The target is a transcriptional regulator protein with this sequence: MSVSTVVNLRSIEAPLRAVDISKLDFTNCPVRDLISQIGGKWSILLLEALAQRPYRFGELRRMVPDISQRMLTQTLRDLQRDGYVGREVFPTKPPSVEYRMTDLGRSLYVPLAPLLNWAEANHEAVRAARVRFDQSQD

The starting nanobody, numbered sequentially along its chain, is: QVQLVETGGGLVQAGGSLRLSCATSGFDSIFYNEGWYRQAPGKERELVASIGFFGSTKYADSVKGRFTISRDNAKNTISLEMNSLKPDDTAVYYCNIKHILNSGKQNWGQGTQVTVSS

Backbone model:
Amino acid sequence: MSVSTVVNLRSIEAPLRAVDISKLDFTNCPVRDLISQIGGKWSILLLEALAQRPYRFGELRRMVPDISQRMLTQTLRDLQRDGYVGREVFPTKPPSVEYRMTDLGRSLYVPLAPLLNWAEANHEAVRAARVRFDQSQD
Amino acid sequence: QVQLVETGGGLVQAGGSLRLSCATSGFDSIFYNEGWYRQAPGKERELVASIGFFGSTKYADSVKGRFTISRDNAKNTISLEMNSLKPDDTAVYYCNIKHILNSGKQNWGQGTQVTVSS
């Protein structure tokens, strides 16, 4: 499923004015919230792994070299808090724990996957554009 | 221990086709970029085609339009379809995987010979 968002711009009827920054509400922007949730160092890689199947903590840690146990714990906790990942405890002996992508997480992953492919494919082109821009500045 | 085994090399006449296959096993992660490299006698090993973890593909200019890389994660195989082969394509072809976060985590196959006669 592909989703296209078109931003409809309204006319601004008054001149730009100084904005009282103390009255701005930065906590209620869905786009900013999403970027913050998936922009962590490890968040997208963990979402990608969990899109494949459920995994145990040790499996996830092994797949992502150089992630510390503390960072993996925190990132999984944040993704649970955002509703994208679920943690299930099974009554085995000893108890086993799995992490899985939720239905909400899957609904996010569907549009996210082609964006990640685009990013990988266009990485060099974006870097080249940045170089051209930097070289054209005074 | 990750292992890579190439098959499908051989002798073919110019204009012909071959399909190389790389069987992979022993993965401890899913986060690998994968590719085919080649090395002709007296020359350095060069990238032929790669497929990134997120699915993007890249080809050497000399093979664009003639070669196609693909990946089948269910079968743990990476393939290179080679069409319109030229004598200049003669080389040993190597399969490679490289972890996207740890460049020291890289493996090579032993290689398969491709010889294109004129």
């Amino acid at each position: 499923m592909s989703v296209s968002t078109v931003v409809n711009l309204r006319s601004i009827e008054a001149p730009l004015r100084a904005v009282d920054i103390s009255k701005l509400d930065f906590t209620n922007c869905p786009v900013r919230d999403l970027i913050s949730q998936i922009g962590g160092k490890w968040s997208i890689l963990l979402l990608e792994a969990l899109a494949q199947r459920p995994y145990r903590f040790g499996e996830l840690r092994r797949m992502v070299p150089d992630i510390s146990q503390r960072m993996l714990t925190q990132t999984l906790r944040d993704l649970q808090r955002d509703g994208y990942v679920g943690r299930e405890v099974f009554p085995t002996k000893p108890p086993s724990v799995e992490y899985r992508m939720t239905d909400l997480g899957r609904s996010l992953y569907v549009p996210l996957a082609p964006l990640l492919n685009w990013a990988e494919a266009n990485h060099e082109a974006v870097r080249a554009a940045r170089v051209r821009f930097d070289q054209s500045q005074d | 221990q990750v292992q890579l085994v190439e098959t499908g090399g051989g002798l073919v006449q110019a204009g012909g086709s071959l399909r190389l296959s790389c069987a992979t096993s022993g993965f401890d992660s899913i986060f690998y970029n994968e590719g085919w490299y080649r090395q002709a006698p007296g020359k350095e090993r060069e990238l032929v085609a790669s497929i990134g973890f997120f699915g993007s593909t890249k080809y050497a200019d000399s093979v664009k339009g003639r070669f196609t890389i693909s990946r089948d994660n269910a079968k743990n195989t990476i393939s290179l379809e080679m069409n319109s082969l030229k004598p200049d394509d003669t080389a040993v072809y190597y399969c490679n995987i490289k972890h996207i976060l740890n460049s020291g985590k890289q493996n090579w196959g032993q290689g398969t010979q491709v010889t294109v006669s004129s």

All structures here are modelled, and whether a replacement strengthens, weakens or maintains binding is decided by calculation rather than measurement.

The first variant, F53Q/G55Q in CDR2, is computed to be strongly unfavorable. The binder's F53 lies against target E48, and glutamine gives up that contact, although binder I30 now reaches target E48 and Q52. Both replaced positions keep their backbone hydrogen bonds to target E120. These modest changes do not readily explain so large a penalty, and the starting sequence remains the working design.

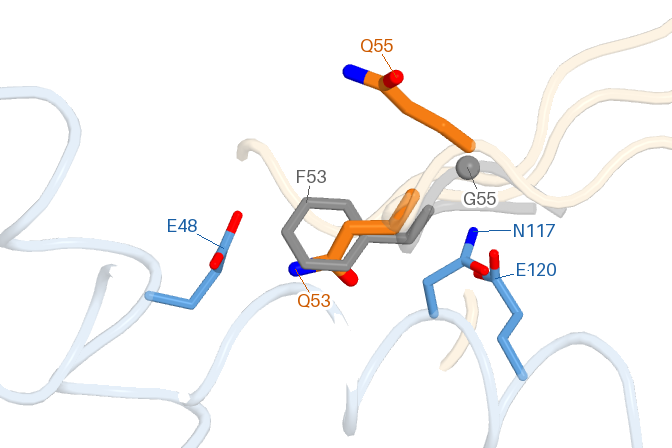
F53Q/G55Q near target E48, N117 and E120, with old side chains in gray, new ones in orange and target residues in blue. Throughout, dashed lines are the polar contacts of just the one model drawn; the description keeps to bonds found in a majority of the models.

F53V/G55K/L101F is favored by the calculation and becomes the working design. Valine also leaves target E48, which binder I30 picks up, so losing that contact at position 53 need not be costly. K55 keeps the backbone bond to target E120 and brings a positive charge near it, though no salt bridge forms. In CDR3, leucine 101 touches target W42 and L45, whereas phenylalanine touches L45 and V64. A broad ring plausibly suits this nonpolar patch, but its contribution cannot be separated from the others.

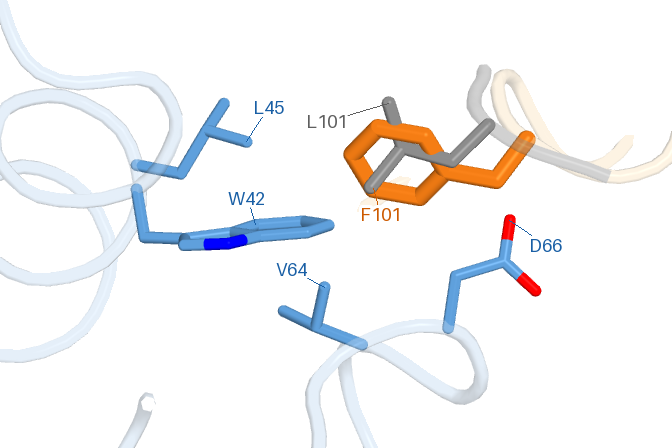
L101F with target W42, L45, V64 and D66.

The calculation strongly disfavors S29W/F54R, for which it finds no reliable binding arrangement. In the working design, S29 of CDR1 rests against target M63 and hydrogen-bonds to its backbone. F54 of CDR2 lies against target E48, L116 and E120, while its backbone bonds to N117 and E120. Tryptophan may be too bulky for the serine's place, and arginine, despite the nearby glutamates, may be a poor substitute for a ring beside a leucine. Either could be responsible.

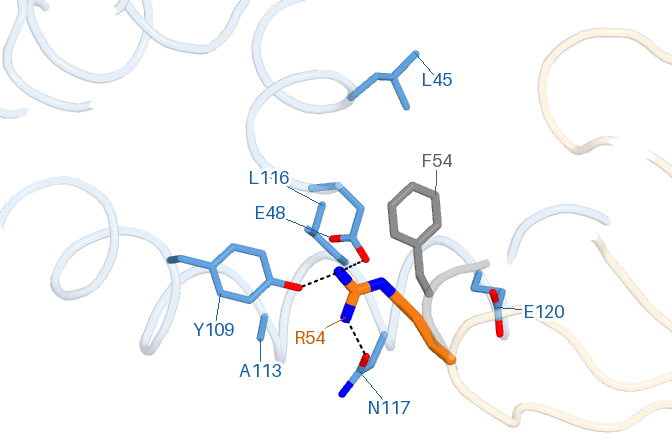
F54R among target residues including L45, E48, L116, N117 and E120.

D28N/F54L/F101L is also computed to be highly unfavorable, and again no dependable complex emerges. Binder D28 only grazes target E59, R62 and M63, and leucine at 101 already supports an interface in the starting design. Suspicion therefore falls on F54L. Leucine preserves nonpolar character but probably cannot cover the surface that the flat ring spans between target E48 and L116.

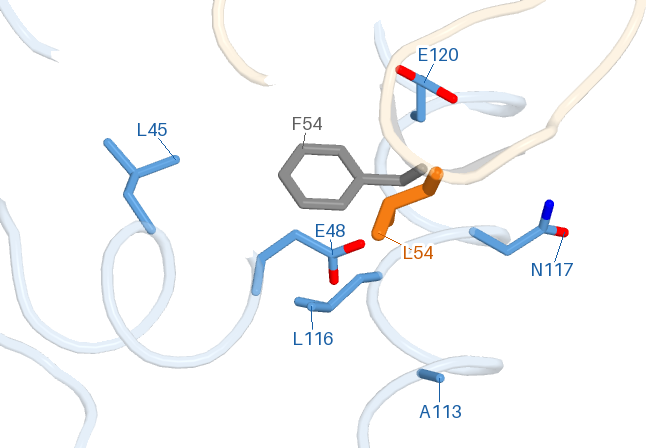
F54L, overlaid on the working design's pose, with target residues including E48, L116, N117 and E120.

K98R/H99R/N102E, all in CDR3, is computed to be favorable and is carried forward. Neither lysine nor arginine at 98 makes a lasting contact with the target. H99 touches target P65 and R99 does not, but the previously unengaged position 102 now meets that proline through its glutamate, as does binder F101. The gain may come from a better fit of the loop around P65, since none of the new residues forms a salt bridge with the target.

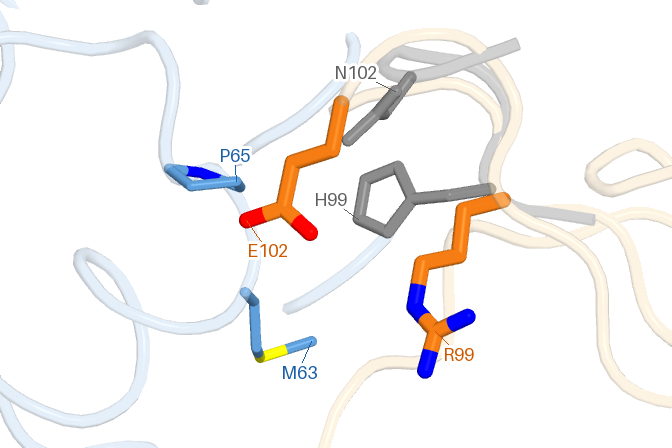
H99R/N102E near target M63 and P65.

With S29Y/F31L/F54V, the result is strongly unfavorable and the model cannot place the binder with confidence. F31 of CDR1 normally nestles among target L45, E48, A49, M63 and V64, a largely nonpolar site that leucine would probably fill less completely. Valine similarly shrinks position 54, while tyrosine puts a large ring where S29 bonds to the target backbone. Any of these could undermine the interface.

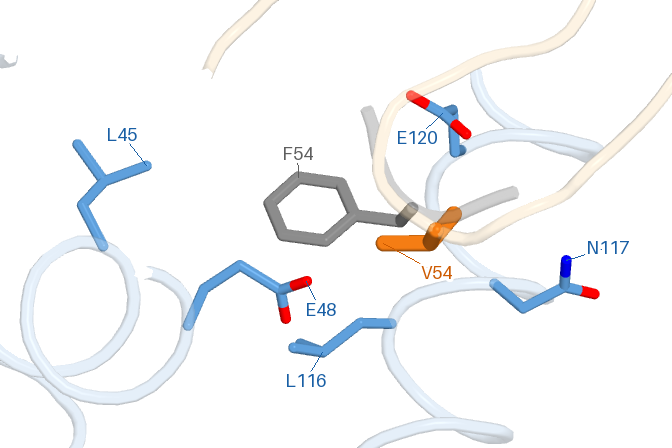
F54V, superimposed on the working design's pose, with target L45, E48, L116, N117 and E120.

K55N/S56H/F101L is heavily disfavored by the calculation. The backbone of K55 bonds to target N117 and E120, but with asparagine only the bond to E120 remains. Histidine at 56 keeps the backbone bond to E120 and the packing against E120 and A121, yet loses the hydrogen bond from the serine hydroxyl to E120. F101 by now spreads over target L45, V64, P65 and D66, whereas leucine merely brushes D66. Simultaneous losses in CDR2 and CDR3 probably account for the size of the penalty.

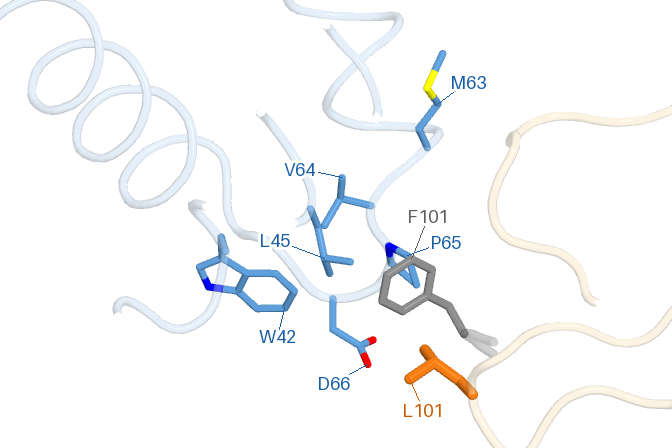
F101L with target W42, L45, M63, V64, P65 and D66.

D28N/S29N/K55T is computed to be unfavorable. In the working design, D28 now forms a salt bridge with target R62, and neutral asparagine loses steady contact altogether. N29 still touches target M63 but lacks serine's bond to its backbone. T55 keeps the backbone bond to target E120 and reaches N117 through its side chain instead, while binder E102 loses target P65. The missing polar links in CDR1 offer the simplest explanation.

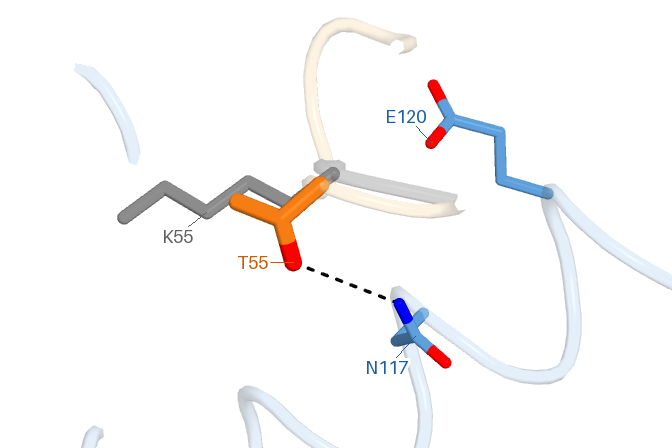
K55T beside target N117 and E120.

The calculation favors D28E/E34S in CDR1, which becomes the new working design. The longer glutamate at 28 preserves the negative charge and the salt bridge with target R62. Position 34 has no persistent target contact before or after. Elsewhere, binder F101 gains target W42 and binder I30 loses target A49. These small shifts leave the source of the improvement unclear.

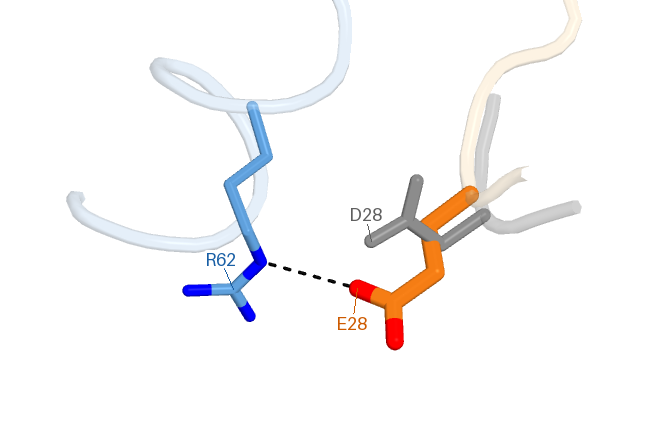
D28E beside target R62.

I30F/F31W/F101Y enlarges three nonpolar side chains and is disfavored by the calculation. F30 adds target A49 to the isoleucine's contacts with E48, Q52 and M63. W31, however, loses target A49 and V64, and Y101 retains only V64 and P65, giving up W42, L45 and D66. Binder E102 leaves target P65, and framework N73 trades its hydrogen bond to target Q52 for simple packing, joined by neighboring A74. The larger residues appear to shift the binder rather than fill spare room.

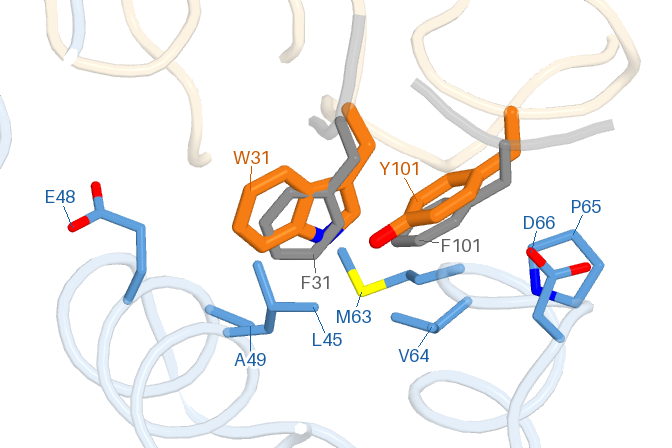
F101Y/F31W with target residues including L45, A49, M63, V64 and P65.

F31E/S56R is computed to be very unfavorable, yielding no credible bound structure. Glutamate would bring a negative charge into the mostly nonpolar site of F31, next to the like charge of target E48. Arginine at 56 might seem a natural partner for target E120, but it removes the serine hydroxyl that already bonds there and may crowd target A121. Both replacements are plausible causes.

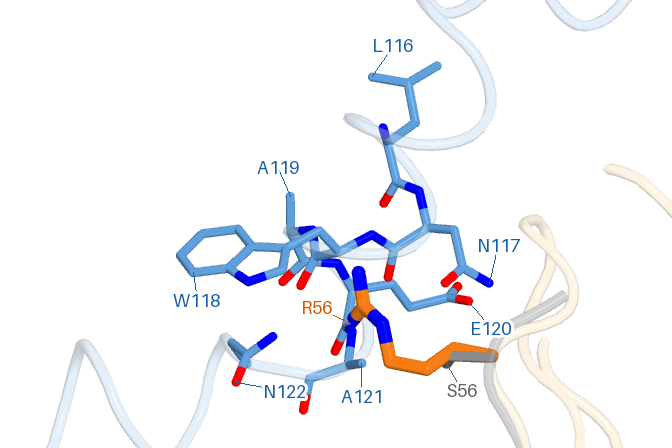
S56R, laid onto the working design's pose, with target residues including N117, E120 and A121.

S29R/G52I is strongly disfavored too, and its placement on the target is uncertain. Arginine replaces the compact serine that bonds to the backbone of target M63 and puts a positive charge near target R62. Binder G52, in CDR2, makes only glancing contact with target E120, but a branched side chain there could distort the loop that carries F54. The two effects cannot be distinguished.

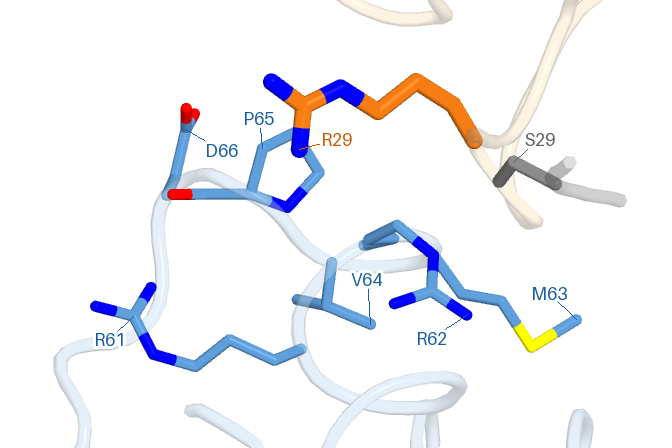
S29R, overlaid on the working design's pose, with target residues including R62, M63 and V64.

For N33G/K55D/K58A, the computed effect is unfavorable. Glycine at 33 in CDR1 gives up only a marginal contact with target E120, whereas alanine at 58 in CDR2 removes a salt bridge with target E124. D55 preserves the backbone bonds to target N117 and E120 but places an acid beside an acidic helix. Poorer charge complementarity is a likely explanation, and added packing of binder E28 against target R62 does not offset the loss.

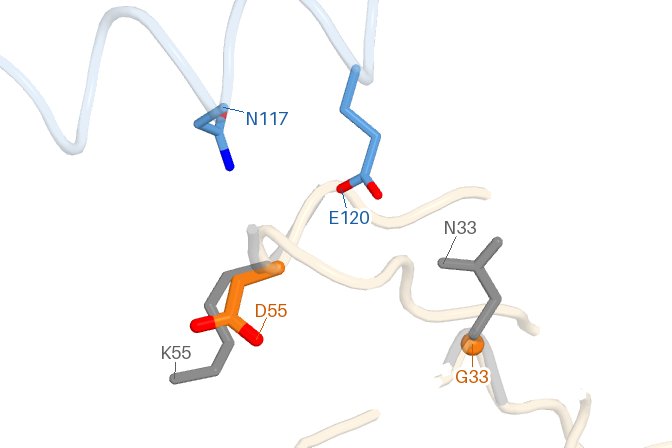
K55D/N33G near target N117 and E120.

The calculation disfavors F31Y/F101L/E102Q. Y31 gains a hydrogen bond to the backbone of target L45 and still touches L45 and M63, but loses E48, A49 and V64. L101 keeps only target L45 and V64, while Q102 maintains the contact with P65. Binder I30 exchanges target Q52 and M63 for A49, and binder N73 again loses its bond to Q52. The new hydrogen bond seems insufficient to repay the reduced packing.

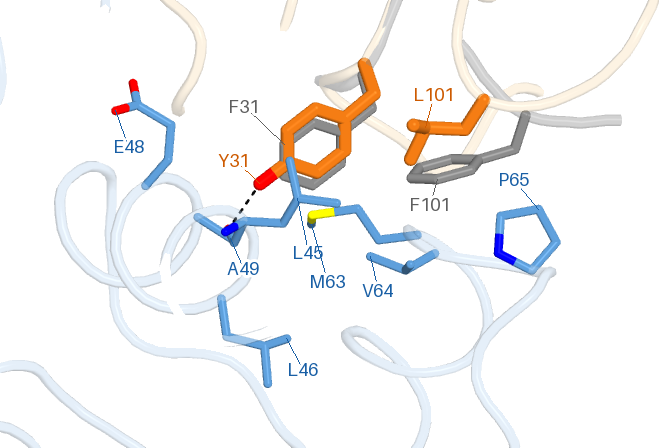
F31Y/F101L with target residues including L45, E48, A49, M63, V64 and P65.

F54L/F101Y is computed to be strongly unfavorable, with no trustworthy model of the complex. Leucine removes the ring that lies against target E48, L116 and E120, and tyrosine adds a hydroxyl to the ring covering target W42, L45 and V64 through D66. Because an earlier variant containing Y101 still docks, whereas none lacking F54 docks reliably, F54L is the likelier cause.

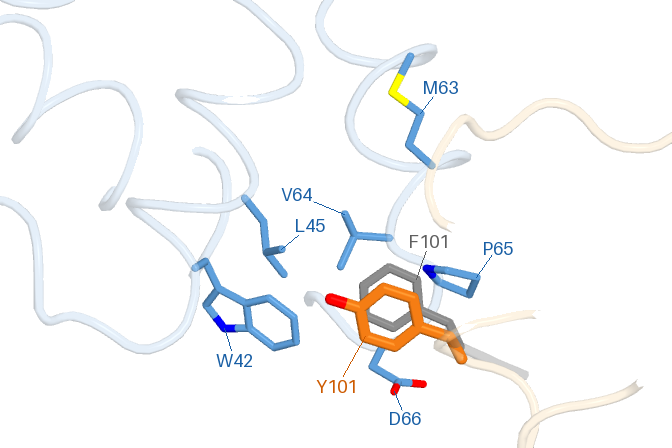
F101Y with target W42, L45, M63, V64, P65 and D66.

The best design overall carries D28E/E34S/F53V/G55K/K98R/H99R/L101F/N102E. It is computed to be much more favorable than the start and has a confidently predicted interface. Its sequence is: QVQLVETGGGLVQAGGSLRLSCATSGFESIFYNSGWYRQAPGKERELVASIGVFKSTKYADSVKGRFTISRDNAKNTISLEMNSLKPDDTAVYYCNIRRIFESGKQNWGQGTQVTVSS

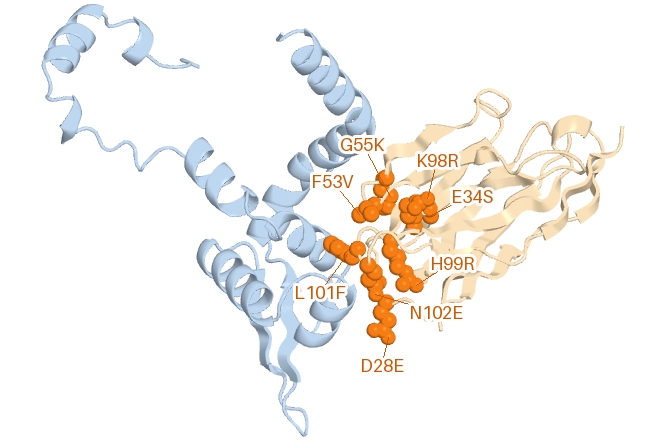
The whole final complex, with the target in pale blue, the binder in pale orange and side chains that differ from the start as orange spheres.

The predictions favor a binder with phenylalanine at 31, 54 and 101, although each was replaced only alongside other residues. F31 and F101 cover the largely nonpolar surface around target L45 and V64, supported by binder I30 against target M63 and binder E102 against target P65. F54 lies between target E48 and L116. Around these rings, the predictions favor small hydroxyl-bearing serines at 29 and 56, for the backbone of target M63 and for target E120, and a CDR2 backbone able to bond to target N117 and E120. They also favor an acid at 28 facing target R62, lysines at 55 and 58 near target E120 and E124, and asparagine at 73 bonding to target Q52. The changes to avoid are those found in disfavored variants: smaller, larger or more polar substitutes for the three phenylalanines, bulky residues at 29, 52 or 56, and loss of the complementary charges.